Target, a HalOD1 output domain-containing protein from Natrinema (possibly one domain of it): MSKRVGPIEFDVETNTYRIRYDPQTISPSVAVISALEEITASDATDLPPLYGAIDPQGLDRLVRTTRYDAGARDIRISFQYQQWSISVFSAGRIEIQATDRPE

Starting nanobody: QVQLVESGGGSVQAGGSLRLSCAASGSISNIILMGWFRQAPGKEREGVAALDVRDGTAYYADSVKGRFTVSLDNAKNTVYLQMNSLKPEDTALYYCAALTLTREGGTLILSWAYWGQGTQVTVSA

Backbone model:
Amino acid sequence: MSKRVGPIEFDVETNTYRIRYDPQTISPSVAVISALEEITASDATDLPPLYGAIDPQGLDRLVRTTRYDAGARDIRISFQYQQWSISVFSAGRIEIQATDRPE
Amino acid sequence: QVQLVESGGGSVQAGGSLRLSCAASGSISNIILMGWFRQAPGKEREGVAALDVRDGTAYYADSVKGRFTVSLDNAKNTVYLQMNSLKPEDTALYYCAALTLTREGGTLILSWAYWGQGTQVTVSA
Repeated sequence: MSKRVGPIEFDVETNTYRIRYDPQTISPSVAVISALEEITASDATDLPPLYGAIDPQGLDRLVRTTRYDAGARDIRISFQYQQWSISVFSAGRIEIQATDRPE
Repeated sequence: QVQLVESGGGSVQAGGSLRLSCAASGSISNIILMGWFRQAPGKEREGVAALDVRDGTAYYADSVKGRFTVSLDNAKNTVYLQMNSLKPEDTALYYCAALTLTREGGTLILSWAYWGQGTQVTVSA
């Protein structure tokens, strides 16, 4: 099974998964779902729909427009999905912050 | 329910080594990462190392890279933290934790839901 996103890294200091994807190959909204599938080892049908948190077409348009208007700048778009904070970077990076849970 | 039991803490002089163990039991199939955290008096708890139980990939905080090694014995469901070249700054209460995936109603929770009681590491100058 071919991966849609690059290798997933985990940063223990910030409790954050970091993922790269190629914006010319897949849209940011698809990349976010693909990353969540890999992190959770879940099928896409078992994940809550992204549109409950953010309009996927709106996200994709914002990243595309920001890349065009911002030139070389790396612009971040952040939103909440379930209990996770997700950031999408216009240069093709995604960050997903896992929740700390006290004992 | 997951139970985590740490062991191996103690006192050593700077430059010394210790090996911590974390034995996991119970409903361990939902564990994605096993992690080590530490908390020194008066400081916030901080992540030290984590290991992906599916493929063995290890992650480290910058302050411990090259000195600490995390590993897994699948047969014993036990995660180890080998701590070499210890410094006084490593003095802390060390906790083992498990990052788990659970589903509560329509909410998917990926969180550090299970913690051990902690084991003290003290490094003398």

The site combines a hydrophobic surface, formed by target Phe10, Tyr17 and Trp84, with a helix end at target Glu38 to Thr40 and the tail around target Thr99. The binder's CDR3 supplies much of the contact. These structures and all outcomes are computed, and nothing has been measured.

Numbering is sequential along each chain, and residues belong to the binder unless marked as the target's. Each step modifies the parent sequence, the best design so far.

## Step 1: Two CDR3 positions

Problem: Glu104 has no steady partner, and Ser111 rests on target Thr99. Is the Glu104Pro, Ser111Ala variant a stronger binder than the parent sequence?

Solution: Yes, it is predicted to be stronger, and both substitutions carry forward. Pro104 makes no steady contact, Ala111 keeps target Thr99, and Arg103 gains a hydrogen bond to target Ser42. Proline may stiffen the loop, though its effect is not isolated.

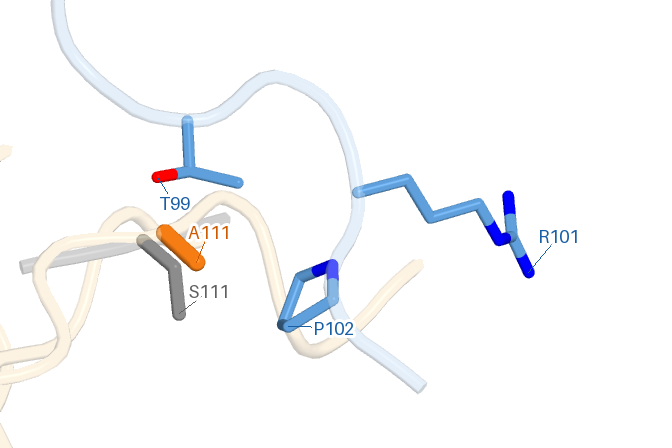
Ser111Ala beside target Thr99, Arg101 and Pro102, with the old side chain gray, the new one orange and the target blue. Throughout, dashed lines are the polar contacts of just the one model drawn; a bond that most other predictions lack is treated as absent in the text.

## Step 2: Polar residues in CDR1

Problem: Neither Ser29 nor Asn30 engages the target. What is the binding outcome of Ser29Gly with Asn30Ser?

Solution: No meaningful shift is predicted, so the parent sequence stays. The new residues also lack partners, which probably explains the tolerance.

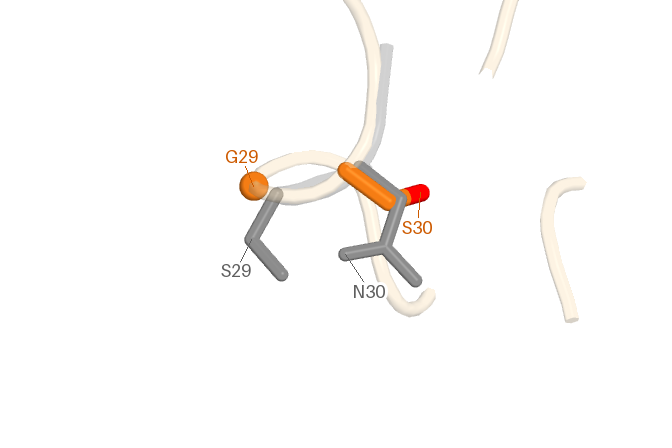
Ser29Gly and Asn30Ser, with no target residue close enough to draw.

## Step 3: Beside the helix

Problem: Ile32 grazes target Tyr17 and Ile39, while Leu101 lies against target Thr40. Are Ile32Phe and Leu101Ile worth making?

Solution: Probably not; binding is predicted to fall. Both new residues meet target Thr40, so the contacts offer no clear explanation, although the ring may be too bulky here.

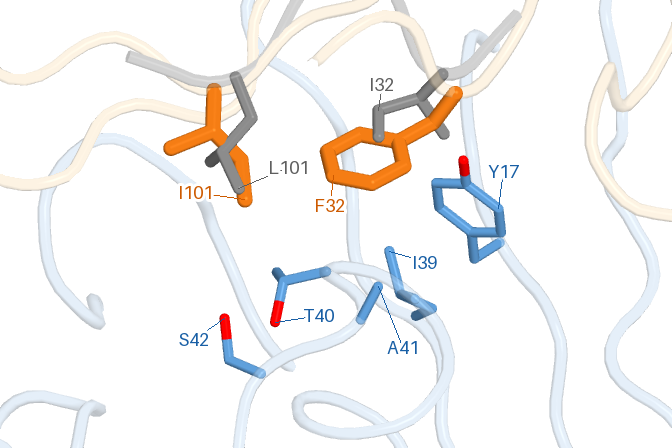
Ile32Phe and Leu101Ile near target Tyr17, Ile39 and Thr40.

## Step 4: Along CDR3

Problem: Leu108 lies against target Pro48 and Trp84, its backbone bonded to target Gln82, and Ala111 touches target Thr99. Do Leu108Gly and Ala111Ser make a stronger binder?

Solution: No, the prediction is equivalent, and neither is kept. Gly108 only brushes target Gln83, and Ser111 skims target Thr99 and Arg101. Leu110 gains contact with target Ile39, perhaps offsetting the loss.

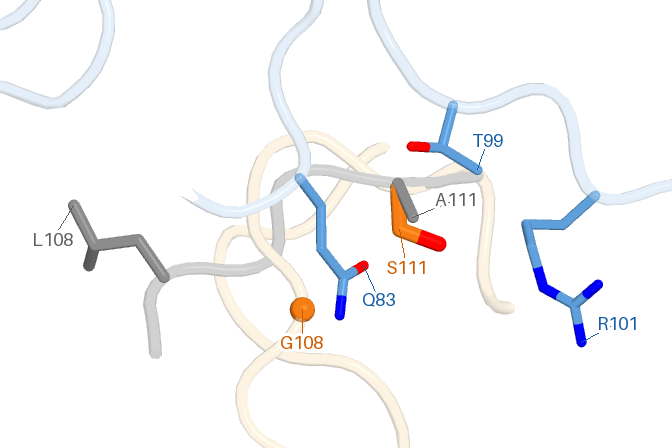
Leu108Gly and Ala111Ser near target Gln83, Thr99 and Arg101, with the old binder laid onto the new pose.

## Step 5: Positions 34 and 109

Problem: Met34 has no steady partner, and Ile109 just reaches target Gln83. What do Met34Leu and Ile109Lys do to binding?

Solution: An improvement is predicted, and both join the parent sequence. Lys109 lies along target Gln83, Thr99 and Glu103, hydrogen-bonding to the backbone of the last. Leu101 gains target Trp84, Leu108 packs against target Gln82, and the Thr107 backbone bonds to target Gln83, while Arg103 releases target Ser42. A long, positive side chain plausibly suits the target's acidic end, though Leu34 could contribute without touching it.

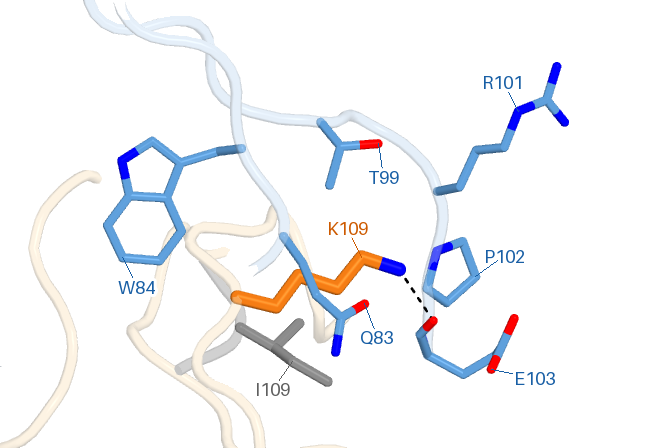
Ile109Lys among target Gln83, Thr99, Arg101 and Glu103.

## Step 6: Both sides of CDR3

Problem: Leu99 rests on target Tyr17, and Ala111 now only skims target Thr99 and Arg101. Is Leu99Met with Ala111Ser worthwhile?

Solution: Not for binding; no change is expected, and the parent sequence stands. Met99 reaches target Phe10 and Tyr17, and Ser111 meets target Thr99, but Thr107 loses its backbone bond to target Gln83. Methionine seems a fair hydrophobic substitute for leucine.

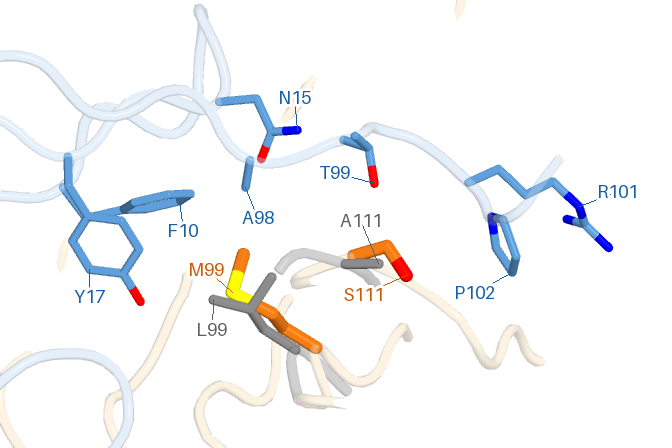
Leu99Met and Ala111Ser with target Phe10, Tyr17 and Thr99.

## Step 7: Within CDR2

Problem: Val53 and Thr57 make no lasting target contact. Does the Val53Pro, Thr57Ser variant bind more strongly than the parent sequence?

Solution: Yes, the prediction is stronger, and both are kept. Neither new residue engages the target, yet Leu33 gains target Tyr17, Tyr59 bonds to the backbone of target Ile8, and Pro104 meets target Glu103. The effect is presumably indirect, perhaps through loop shape.

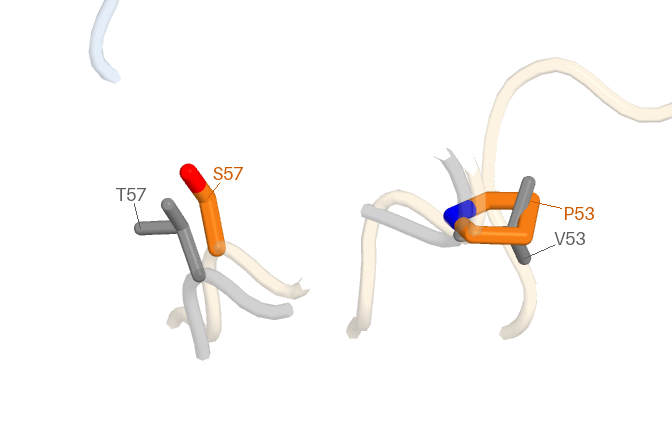
Val53Pro and Thr57Ser, with no target residue near enough to show.

## Step 8: Smaller side chains

Problem: Ala50 lightly touches target Phe10 and Val12, and Leu99 sits against target Tyr17. What is the outcome of Ala50Gly with Leu99Ala?

Solution: A large reduction in predicted binding. Gly50 only grazes target Val12, and Ala99 has no partner. Trp115 gains target Pro102, but Ile32 leaves target Ile39 and Thr40, and Leu33 leaves target Tyr17. Trimming these side chains probably leaves the hydrophobic interface underfilled.

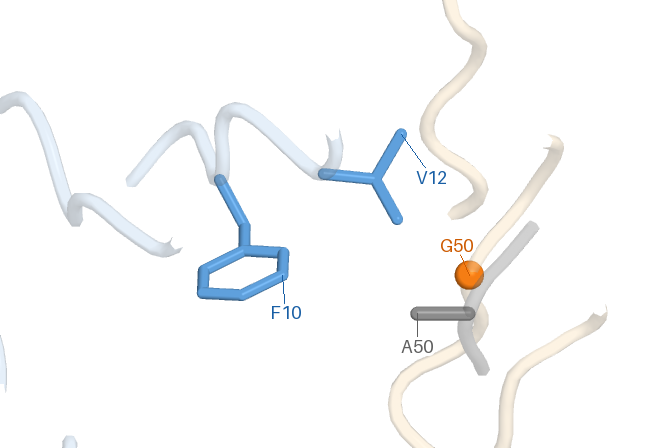
Ala50Gly beside target Phe10 and Val12.

## Step 9: A pair of valines

Problem: Leu99 contacts target Tyr17, while Lys109 spans target Gln83 and the tail, bonding to the backbones of target Arg101 and Glu103. Are Leu99Val and Lys109Val worth making?

Solution: Probably not; binding is predicted to fall sharply. Val99 loses contact, Val109 keeps only target Gln83, and Pro104 and Thr107 lose their backbone bonds to that glutamine. Valine appears too short at either position and lacks lysine's amine, but the two effects cannot be separated.

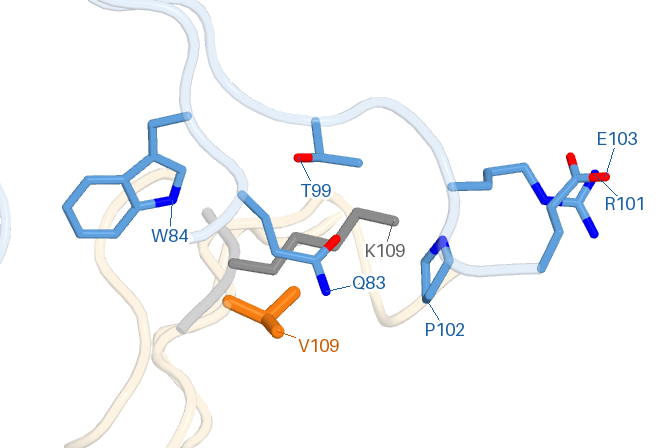
Lys109Val with target Gln83, Arg101 and Glu103.

## Step 10: Larger aromatics

Problem: Tyr59 covers target Glu9 and Phe10 and bonds to the backbone of target Ile8. Leu108 nestles among target Pro48, Gln82 and Trp84. Is the Tyr59Trp, Leu108Phe variant a stronger binder?

Solution: No, it is predicted to be weaker. Trp59 keeps the packing but bonds to target Glu9 instead. Phe108 lies on target Asp46, Leu47 and Pro48, and CDR3 loses its backbone bonds to target Gln83. Since glycine is tolerated at 108, displacement by the ring seems likelier than a need for leucine, and Trp59 may also contribute.

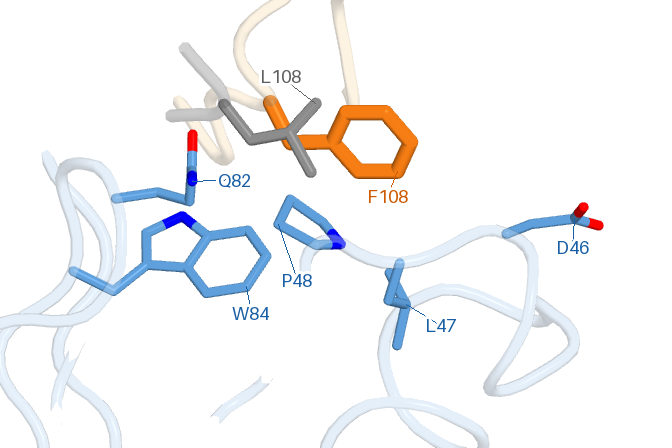
Leu108Phe near target Asp46, Leu47, Pro48 and Trp84.

## Step 11: Positions 101 and 112

Problem: Leu101 touches target Thr40 and Trp84. Trp112 lies against target Phe10 and Asp100, bonds to target Asn15, and pairs backbones with target Thr99. How does binding respond to Leu101Pro with Trp112Phe?

Solution: A large reduction is predicted. Pro101 disengages, while Phe112 retains everything except the bond to target Asn15, having no ring NH. New contacts from Phe37 and Arg45 to target Asp100 do not compensate. A loop distorted by proline, the missing bond, or both may be responsible.

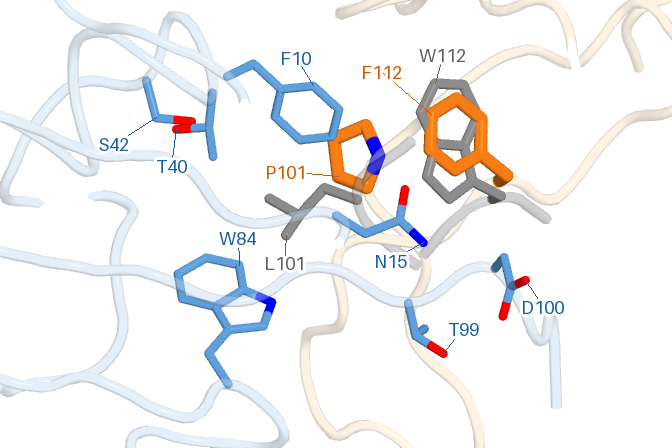
Trp112Phe and Leu101Pro with target Phe10, Asn15, Thr40 and Trp84.

## Step 12: CDR1 and CDR2

Problem: Ile28 and Asp55 have no steady target partners. Is Ile28Val with Asp55Ser worth it?

Solution: Not for binding; no change is expected, and neither is adopted. Both positions remain out of contact, so the lost methylene and charge probably matter little.

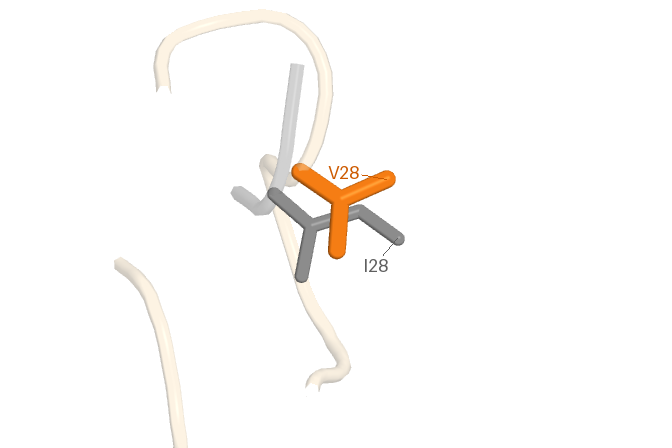
Ile28Val, with no target residue within drawing range.

## Step 13: Aliphatic exchanges

Problem: Leu101 meets target Thr40 and Trp84. Leu110 sits among target Tyr17, Trp84 and Ala98, pairing backbones with target Thr99. Do Leu101Val and Leu110Met strengthen binding?

Solution: No, predicted binding is equivalent, and the parent sequence stays. Val101 keeps only target Thr40. Met110 trades target Tyr17 for target Ile39, and its backbone bonds to target Gln83 instead. Flexible methionine may allow an alternative packing of similar quality.

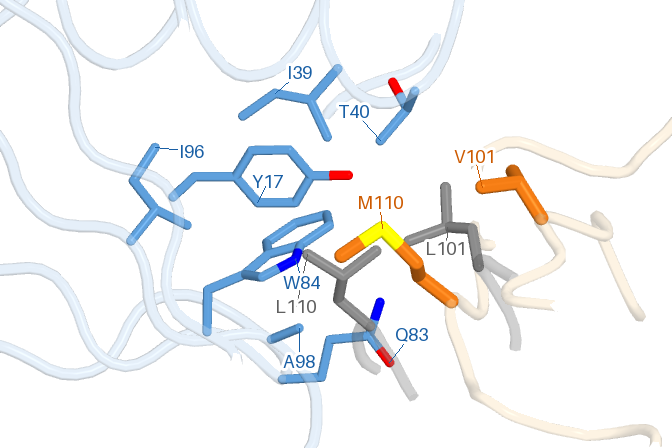
Leu110Met and Leu101Val among target Tyr17, Ile39, Thr40 and Trp84.

## Step 14: The middle of CDR3

Problem: Pro104 and Thr107 both hydrogen-bond to target Gln83, and Pro104 also touches target Glu103. What is the binding outcome of Pro104Thr with Thr107His?

Solution: A reduction is predicted. Thr104 has no partner, and His107 merely brushes target Gln82. Leu108 also loses its backbone pairing with target Gln83, suggesting that one or both old residues help shape the loop around that glutamine.

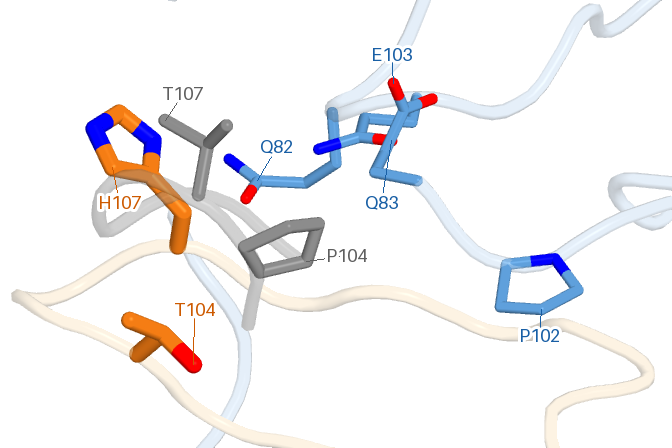
Thr107His and Pro104Thr near target Gln82, Gln83 and Glu103.

## Step 15: Around the target's tyrosine

Problem: Leu99 and Leu110 both contact target Tyr17, and Leu110 also engages target Trp84, Ala98 and Thr99. Are Leu99His and Leu110Ile worthwhile?

Solution: Probably not; predicted binding drops steeply. His99 stays against target Tyr17 and even hydrogen-bonds to it, but Ile110 keeps only target Trp84. Polar histidine may suit this greasy patch poorly, and isoleucine's branch near the backbone may prevent the packing that leucine and methionine achieve.

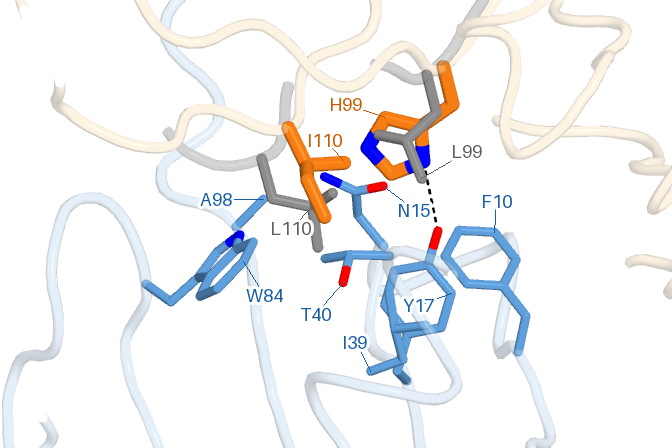
Leu110Ile and Leu99His with target Tyr17, Trp84 and Ala98.

## Step 16: Two hydroxyl groups

Problem: Leu33 rests on target Phe10 and Tyr17, and Pro104 engages target Gln83 and Glu103. Is the Leu33Thr, Pro104Ser variant a stronger binder?

Solution: No, it is predicted to be far weaker. Thr33 scarcely reaches target Tyr17, Ser104 loses contact, and Ile32 leaves the target's helix. Threonine probably covers the aromatic surface poorly, while serine may loosen CDR3.

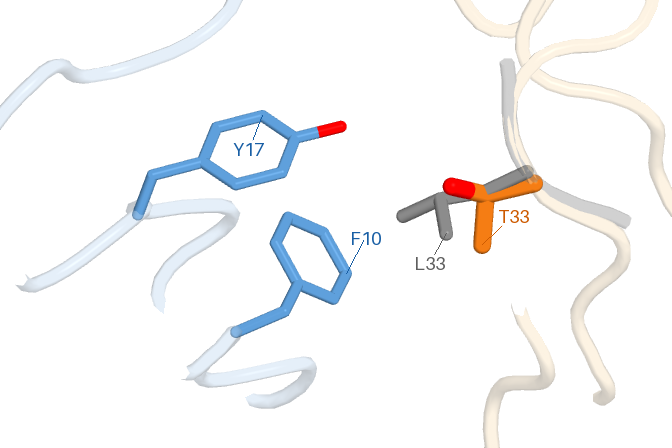
Leu33Thr beside target Phe10 and Tyr17.

## Step 17: Alongside the tail

Problem: Ala111 touches target Pro102, and Trp112 engages target Phe10, Asn15, Thr99 and Asp100. What do Ala111Tyr and Trp112Pro do to binding?

Solution: A large reduction is predicted. The binder cannot be placed reliably, so contacts offer no explanation. Proline lacks both the indole and the backbone NH, and tyrosine might crowd the target's tail.

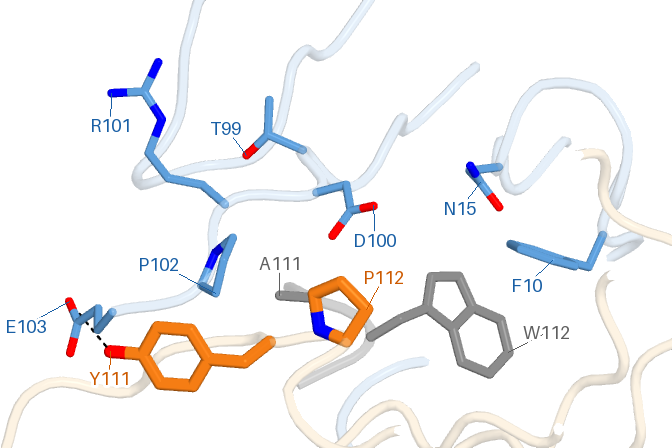
Trp112Pro and Ala111Tyr with target Phe10, Asn15, Thr99 and Pro102.

## Step 18: Positions 59 and 102

Problem: Tyr59 engages target Ile8, Glu9 and Phe10, while Thr102 grazes target Pro102. Is Tyr59Leu with Thr102Tyr worth making?

Solution: Probably not; binding is predicted to fall greatly. The modelled complex is too uncertain to read contacts from. Losing the ring and hydroxyl at 59, or adding bulk at 102, could be responsible.

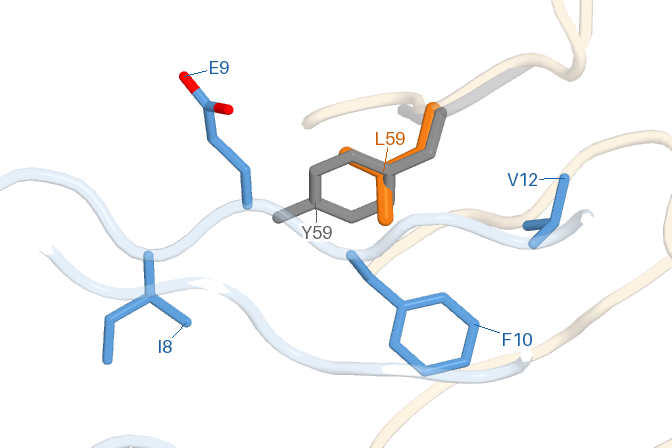
Tyr59Leu near target Ile8, Glu9, Phe10 and Val12.

## What the target favors

The best design comes from step 7 and is predicted to bind far better than the start, with a confidently modelled interface. It carries Met34Leu, Val53Pro, Thr57Ser, Glu104Pro, Ile109Lys and Ser111Ala.

Final sequence: QVQLVESGGGSVQAGGSLRLSCAASGSISNIILLGWFRQAPGKEREGVAALDPRDGSAYYADSVKGRFTVSLDNAKNTVYLQMNSLKPEDTALYYCAALTLTRPGGTLKLAWAYWGQGTQVTVSA

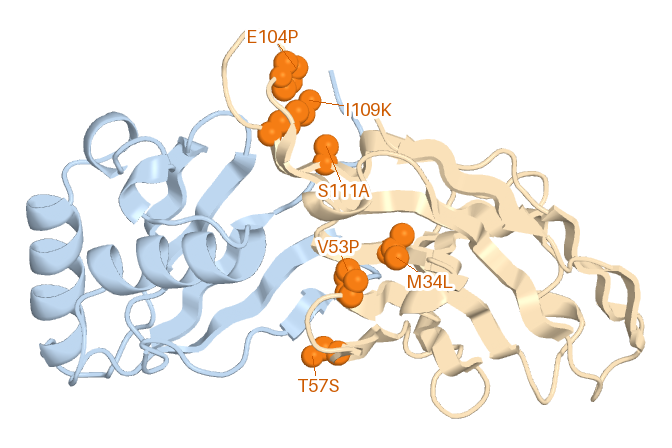
The whole final complex, with the target pale blue, the binder pale orange and the side chains that differ from the start as orange spheres.

Because substitutions come in pairs, preferences at single positions are inferences. The predictions favor hydrophobic side chains with enough reach to cover target Phe10, Tyr17 and Trp84: leucine at 33, leucine or methionine at 99 and 110, and leucine or valine at 101. Tyr59 and Trp112 add rings that both pack and hydrogen-bond, while Ile32 and Arg54 meet the target's helix.

Around target Gln83 and the tail, the predictions favor long, positive Lys109, a loop shaped by Pro104 and Thr107, and a small residue at 111. Pro53 with Ser57 appears to help indirectly, and positions 28, 29, 30 and 55 tolerate the changes tried. The predictions disfavor short or polar residues at 33 and 99, extra aromatic bulk at 32, 102, 108 and 111, branching near the backbone at 109 and 110, and proline at 101 or 112.